# Fitting a nanobody to the β-sheet of a single-stranded DNA-binding protein

The chemical problem at this site is to cover exposed hydrophobic and aromatic side chains while accommodating the charged groups among them. The target is a single-stranded DNA-binding protein from Sphingobacteriaceae, and the site lies mostly on its β-strands. Every structure and every effect on binding described here is predicted by computation, not measured.

Target sequence: MYSNTGLNKVILVGYITREPRLHTYKDNSQQLVFTITTNEIIRSNNGEIEHTENHHIKIDTNHSALKHITLKKGDMVYVQGKLQTTAHIDEQHIKRYKTEVVANAIEFFKSSLPESLVQDIPQ

Starting nanobody: QVQLVESGGGLVQAGGSLRLSCAASGRTDGIIAMGWFRQAPGKEREFVAVVIVINGRTDYAHSVKGRFTISRDNAKNTVYLQMNSLKPEDTAVYYCAVLQFLGDPGAKKYWGQGTQVTVSS

Predicted structure:
């Protein structure tokens, strides 16, 4: 009677710490891949410590979120997407897991590229 | 949907201080980051400072680190830029910016109208 539903949403704000690169699949589809690094304070028995987390992001190169933008190392960006974990069997017959964020929205807060005056003019 | 109003700009002698304010109004839910940019005559707009709303972490452009401090009043949706040891090179129009998430298609960046800061030698 009732369908099962879930929510899979990731929101990240952080810095691109590795230059974005293209990954091409066997069917010639391409994804842009990059890393966002976030920093946070974690409380422990010894007080507060800084934790750095690296998030692996991928997005199809034809996705509308990439329209008219160029991502570079050092940019501070917002990324919205979902978690995706895939598995494969490696050369040593061990099952390996990789967790990535599949992005569907990207927005800059800090960019190393010149900003468009029309797009940036407040209304 | 958010509206941003900067204030606190003006004329100040080198070495002096100013405090800029940016009040967010209208649709103010979903603000993720607040910050300041500036644009000097004939130059591109450049990043100055940011605060991440949920955890309070800040970052600064190298040229202002140690002289400028960004802070936020959680209750009033207001961000401040305390500018100390001002130099003529800090002369610019200062813009408030926020990154706001209100749902699909995701977050967007919104700008204020700007406030002029002029630092005389």
């Amino acid at each position: 009677m009732y369908s099962n539903t879930g929510l899979n949403k990731v929101i990240l704000v952080g810095y691109i710490t590795r230059e974005p690169r293209l990954h091409t699949y066997k069917d010639n589809s391409q994804q842009l891949v990059f890393t966002i690094t976030t920093n946070e304070i974690i409380r422990s028995n010894n007080g507060e410590i800084e934790h750095t987390e690296n998030h692996h992001i991928k997005i199809d190169t034809n996705h509308s979120a990439l329209k008219h933008i160029t991502l570079k190392k050092g940019d501070m960006v917002y990324v919205q997407g979902k978690l995706q974990t895939t598995a494969h069997i490696d050369e040593q017959h061990i099952k390996r897991y990789k967790t990535e964020v599949v992005a569907n929205a990207i927005e800059f807060f800090k960019s190393s590229l010149p900003e468009s005056l029309v797009q940036d003019i407040p209304q | 949907q958010v509206q941003l109003v900067e204030s606190g700009g003006g004329l100040v002698q080198a070495g002096g201080s100013l405090r800029l304010s940016c009040a967010a109004s209208g649709r103010t839910d979903g603000i993720i980051a607040m910050g300041w940019f500036r644009q000097a005559p004939g130059k591109e707009r450049e990043f100055v400072a940011v605060v991440i709303v949920i955890n309070g972490r800040t970052d600064y452009a190298h040229s202002v680190k140690g002289r400028f401090t960004i802070s936020r009043d959680n209750a009033k949706n207001t961000v401040y830029l305390q500018m100390n040891s001002l130099k003529p090179e800090d002369t610019a129009v200062y813009y408030c910016a926020v990154l706001q998430f209100l749902g699909d298609p995701g977050a967007k960046k919104y700008w204020g109208q700007g406030t002029q800061v002029t630092v005389s030698s």

Each candidate is built on, and compared with, the current lead, which at first is the starting nanobody.

## The sheet around target Phe109, Tyr78 and Met76

The first candidate combines Val98→Thr and Gly106→Asp in CDR3. Val98 grazes target Phe109, and Gly106 lies lightly against target Tyr78 and Gln80. Computed binding goes down sharply, and no reliable complex emerges. An aspartate may be hard to accommodate so near the sheet, but the two replacements cannot be separated.

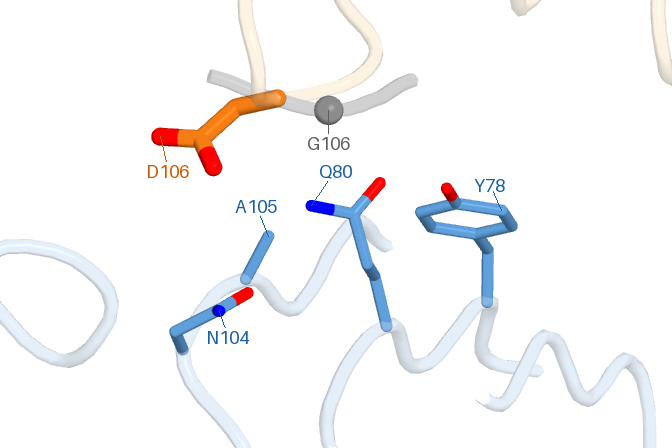
Gly106→Asp, with the old residue gray, the new one orange, and target Tyr78, Gln80, Asn104 and Ala105 blue. Only one of the repeated predictions is pictured each time, with dashes for its possible hydrogen bonds; a bond that most other predictions lack is treated as absent in the text.

Next come Gly35→His in CDR1 and Asp59→Glu in CDR2. Gly35 just reaches target Phe109, while Asp59 rests against target Tyr15, hydrogen-bonds to it and forms a salt bridge with target Lys110. The calculation strongly disfavors the pair and cannot place the nanobody with confidence. Both residues grow, so crowding is plausible.

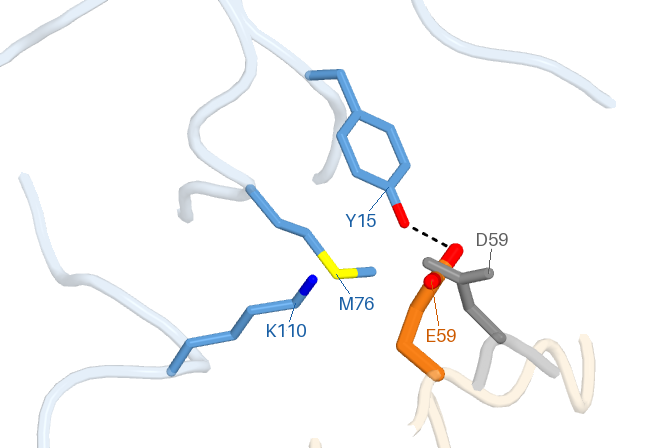
Asp59→Glu beside target Tyr15, Met76 and Lys110.

Val50→Leu alters a CDR2 contact with target Met76 and Phe109, and its companion, Phe101→Asn, a CDR3 contact with target Ile11. Computed binding is essentially unchanged, so the current lead stays. Leu50 keeps both partners and Asn101 hydrogen-bonds to target Tyr78, but binder Asp104 loses its salt bridge to target Lys9. Gains and losses may cancel.

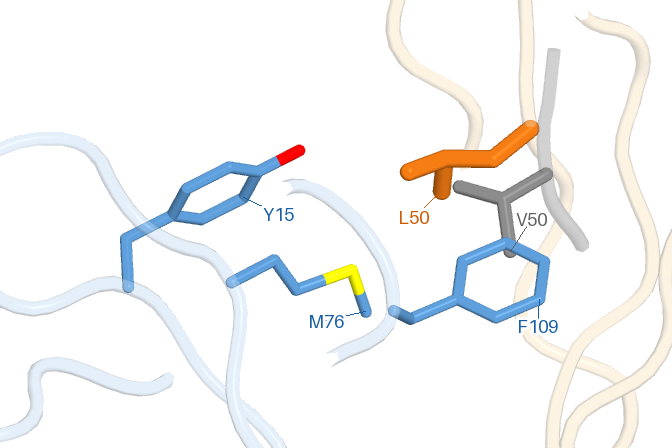
Val50→Leu with target Tyr15, Met76 and Phe109.

Ile52→Val removes one carbon from a CDR2 side chain resting on target Met76. The modelled interface improves, and this becomes the current lead. Val52 only brushes the methionine, and binder Phe101 gains target Tyr78, while binder Ala33 and Leu99 ease away from target Phe109 and Tyr78, respectively. Perhaps the smaller residue lets the loops settle differently.

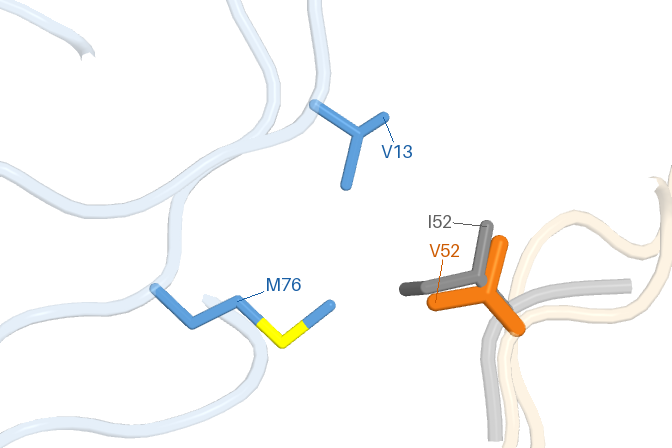
Ile52→Val near target Val13 and Met76.

Ile32→Lys and Ala97→Ile change a CDR1 residue lying on target Val13 and Tyr78 and a CDR3 residue lying on target Phe109. Together they are predicted to weaken binding greatly, leaving no dependable pose. Either a charge on a hydrophobic patch or extra bulk against the phenylalanine could be responsible.

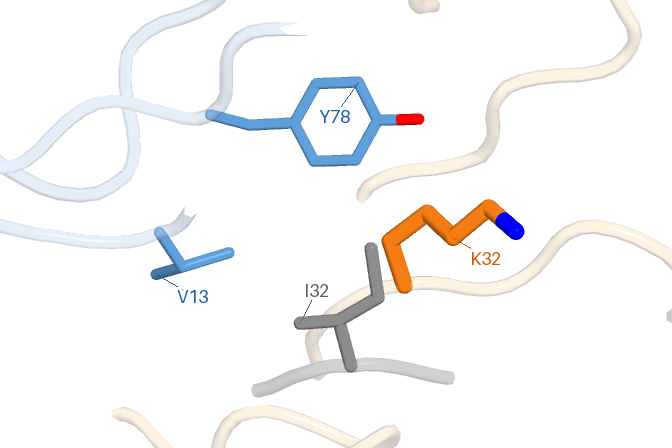
Ile32→Lys with target Val13 and Tyr78.

In CDR3, Leu99→Phe comes with Asp104→Glu. Leu99 contacts target Glu107 and Phe109, while Asp104 pairs with target Lys9 and makes a backbone hydrogen bond to target Gln80. The modelled interface deteriorates severely, and the docking becomes uncertain. Both replacements keep their general chemistry, which suggests a problem of shape or reach.

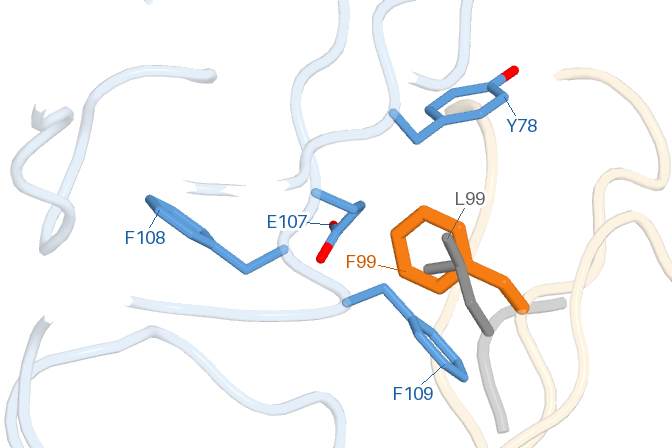
Leu99→Phe among target Tyr78, Glu107, Phe108 and Phe109.

Ala33→Trp stands alone, at a CDR1 position that now only skims target Phe109. Computed binding goes down steeply. No trustworthy pose remains, probably because the indole is too large for the available space.

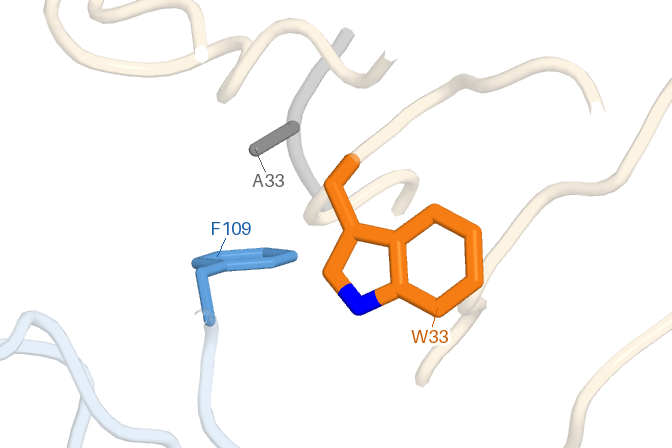
Ala33→Trp next to target Phe109.

## The flanking contacts and the target backbone

Phe101→Leu is paired with Gly103→Asp. Phe101 covers target Ile11 and Tyr78, and Gly103 scarcely meets target Gln80. This candidate is disfavored by the calculation. Leu101 retains only the tyrosine, and Asp103 finds no steady partner. Binder Ala33 regains target Phe109 and binder Asn55 hydrogen-bonds to the backbone of target Asn39, apparently too little to offset the lost ring or added charge.

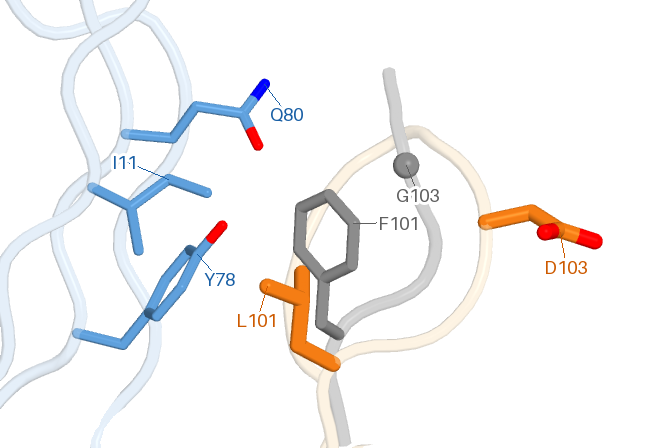
Phe101→Leu and Gly103→Asp with target Ile11, Tyr78 and Gln80.

Asp59→Arg reverses the charge of the residue engaging target Tyr15 and Lys110. It is predicted to weaken binding substantially. Arg59 still leans on the tyrosine, but its hydrogen bond and salt bridge are gone, as are distant contacts such as binder Asp104 with target Lys9. A short carboxylate seems to suit this spot much better than a long cation.

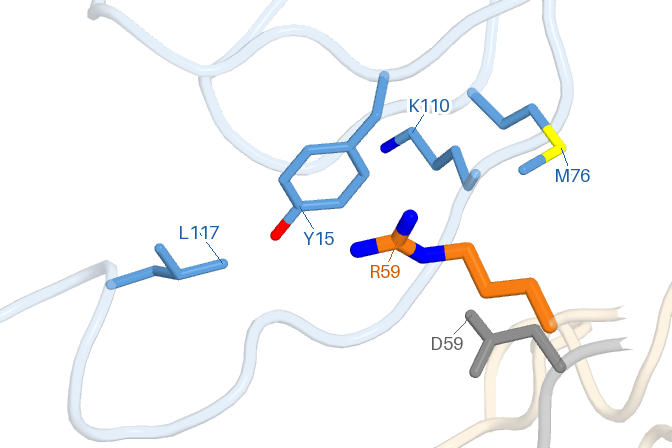
Asp59→Arg with target Tyr15, Met76, Lys110 and Leu117.

At the end of CDR3, Lys109→Val replaces a binder residue that lies against target Phe109 and hydrogen-bonds to its backbone. Computed binding goes down. Valine keeps the packing but loses the hydrogen bond, and the nanobody shifts, exchanging contacts around target Met76, Tyr78 and Glu107. The lysine may help hold the binder in register.

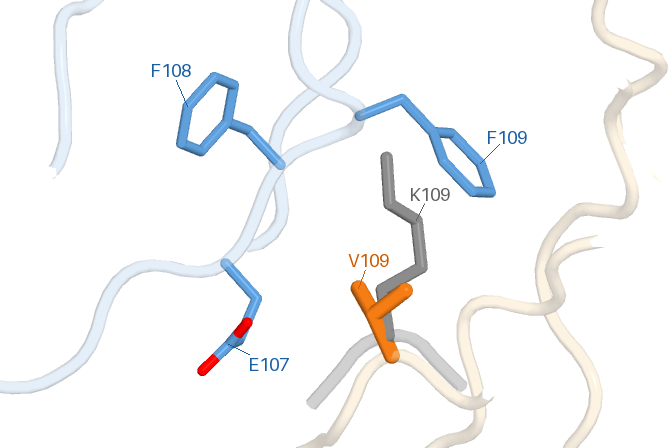
Binder Lys109→Val opposite target Glu107, Phe108 and Phe109.

## Side chains facing the target's aromatic rings

Ala97→Arg and Gly106→Ala enlarge two CDR3 residues, the first seated on target Phe109 and the second grazing target Tyr78, Gln80 and Ala105. The calculation disfavors them heavily and yields no convincing complex. As with isoleucine, position 97 may lack room, though losing the glycine could also matter.

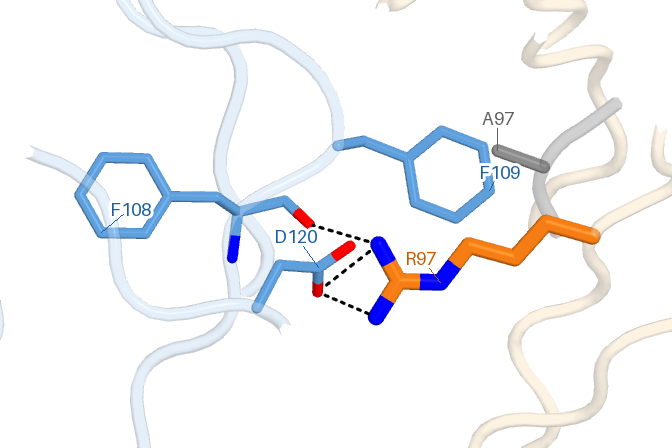
Ala97→Arg with target Phe108, Phe109 and Asp120.

Ile32→Leu and Ala33→Val reshape CDR1, where Ile32 sits on target Val13 and Tyr78 and Ala33 hardly reaches target Phe109. Computed binding goes up, and both replacements join the current lead. Leu32 keeps the same partners, Val33 now packs against the phenylalanine, and binder Asn55 hydrogen-bonds to the backbone of target Asn39. Valine plausibly fills a small gap, although leucine's share is unknown.

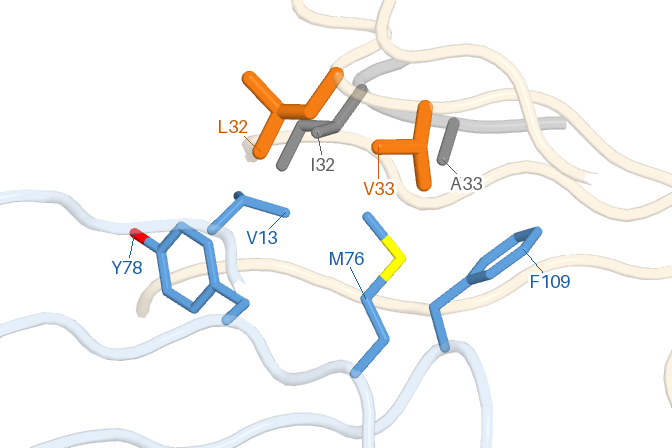
Ile32→Leu and Ala33→Val with target Val13, Met76, Tyr78 and Phe109.

Val33→Leu extends that contact with target Phe109, while Asp59→Ile removes the carboxylate bonded to target Tyr15. The modelled interface deteriorates drastically, with no well-defined pose. Overfilling at position 33, losing the hydrogen bond, or both could explain it.

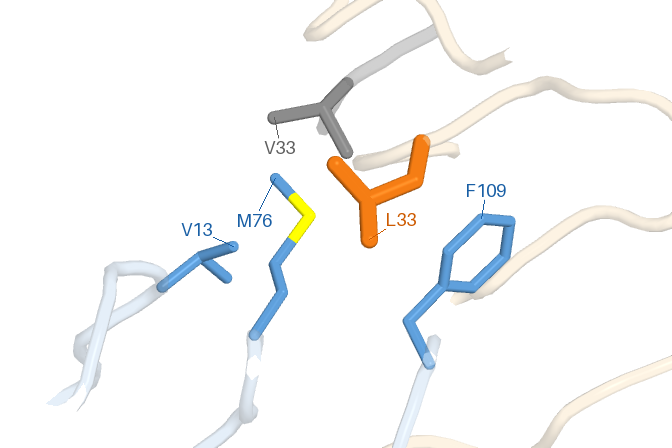
Val33→Leu near target Val13, Met76 and Phe109.

Another candidate joins Val33→Ser, again at target Phe109, with Gly106→Trp, where glycine brushes target Tyr78 and Gln80. Computed binding falls a long way. Ser33 and Trp106 make only glancing contacts, and the nanobody moves. Binder Asp59 leaves target Tyr15 and regains its salt bridge to target Lys110, which the current lead lacks. Lost hydrophobic packing or the tryptophan's bulk may drive the shift.

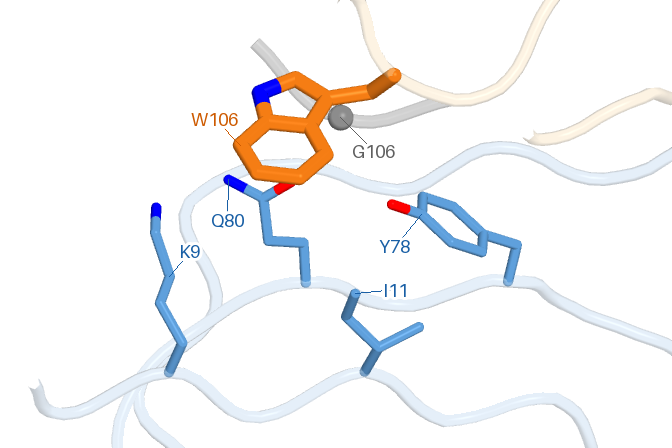
Gly106→Trp with target Lys9, Ile11, Tyr78 and Gln80.

## Along the CDR3 and CDR2 loops

Phe101→Tyr adds a hydroxyl to the ring over target Ile11 and Tyr78, and Ala107→Pro alters another contact with that tyrosine. The pair is strongly disfavored by the calculation. Yet Tyr101 keeps its packing and hydrogen-bonds to target Lys9, while Pro107 adds target Glu107. The contacts do not explain the result, though proline might strain the loop.

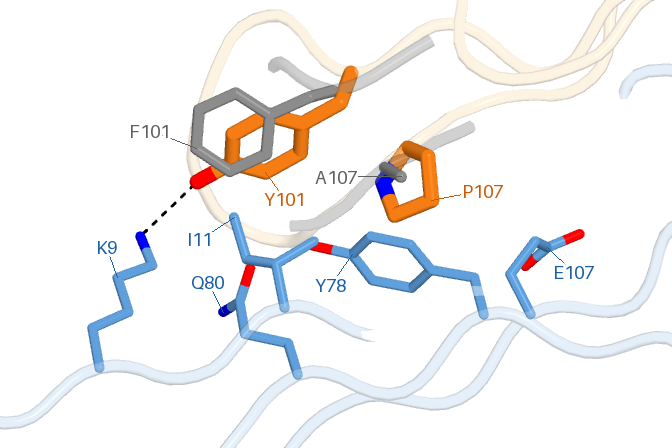
Phe101→Tyr and Ala107→Pro with target Lys9, Ile11, Tyr78, Gln80 and Glu107.

Ile54→Glu and Pro105→Asp put acids into CDR2 and CDR3. Ile54 has no stable partner, and Pro105 only skims target Ala105. The replacements are predicted to strengthen binding, and both are kept. Neither acid touches the target consistently. Binder Glu44 gains a hydrogen bond to target Ser116, while binder Asn55 and Arg57 release target Asn39. Direct contacts offer no clear explanation; altered loop flexibility or long-range electrostatics might contribute.

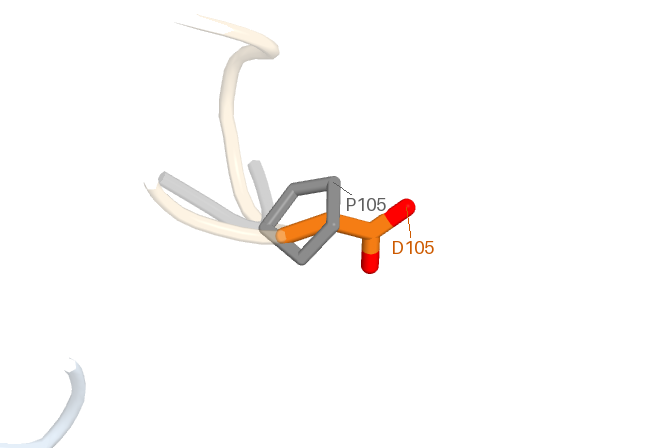
Pro105→Asp, with no target residue near enough to be drawn.

## The assembled interface

The best design carries Ile32→Leu, Ala33→Val, Ile52→Val, Ile54→Glu and Pro105→Asp. Its computed binding is far better than that of the starting nanobody, and its interface is confidently predicted.

Final nanobody: QVQLVESGGGLVQAGGSLRLSCAASGRTDGILVMGWFRQAPGKEREFVAVVVVENGRTDYAHSVKGRFTISRDNAKNTVYLQMNSLKPEDTAVYYCAVLQFLGDDGAKKYWGQGTQVTVSS

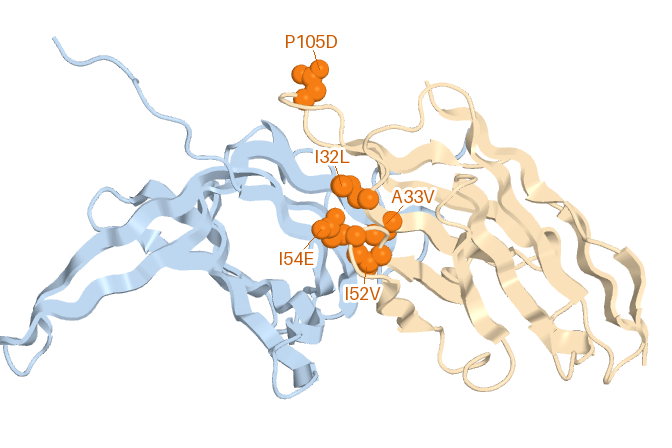
The final complex, with the target pale blue, the binder pale orange, and side chains that differ from the start as orange spheres.

The predictions favor a closely fitted hydrophobic surface around target Phe109, built from binder Val33, Phe37, Val50, Ala97 and Leu99. Beside it, binder Leu32, Phe101 and Ala107 cover target Tyr78 and its neighbors, and valine is preferred to isoleucine at binder position 52.

Around this core, they favor keeping specific polar partners: binder Asp59 at target Tyr15, and binder Lys109 at the backbone of target Phe109. The final model also retains salt bridges from binder Asp104 to target Lys9 and from binder Arg57 to target Glu50. Added acids are favored together at binder positions 54 and 105, clear of the packing.

The clearest things to avoid in the binder are tryptophan at 33, arginine at 59 and valine at 109. Larger residues at 35, 97, 99, 104 and 106, lysine at 32 and proline at 107 also appear in strongly disfavored candidates, but always with a second replacement, so those warnings are less certain.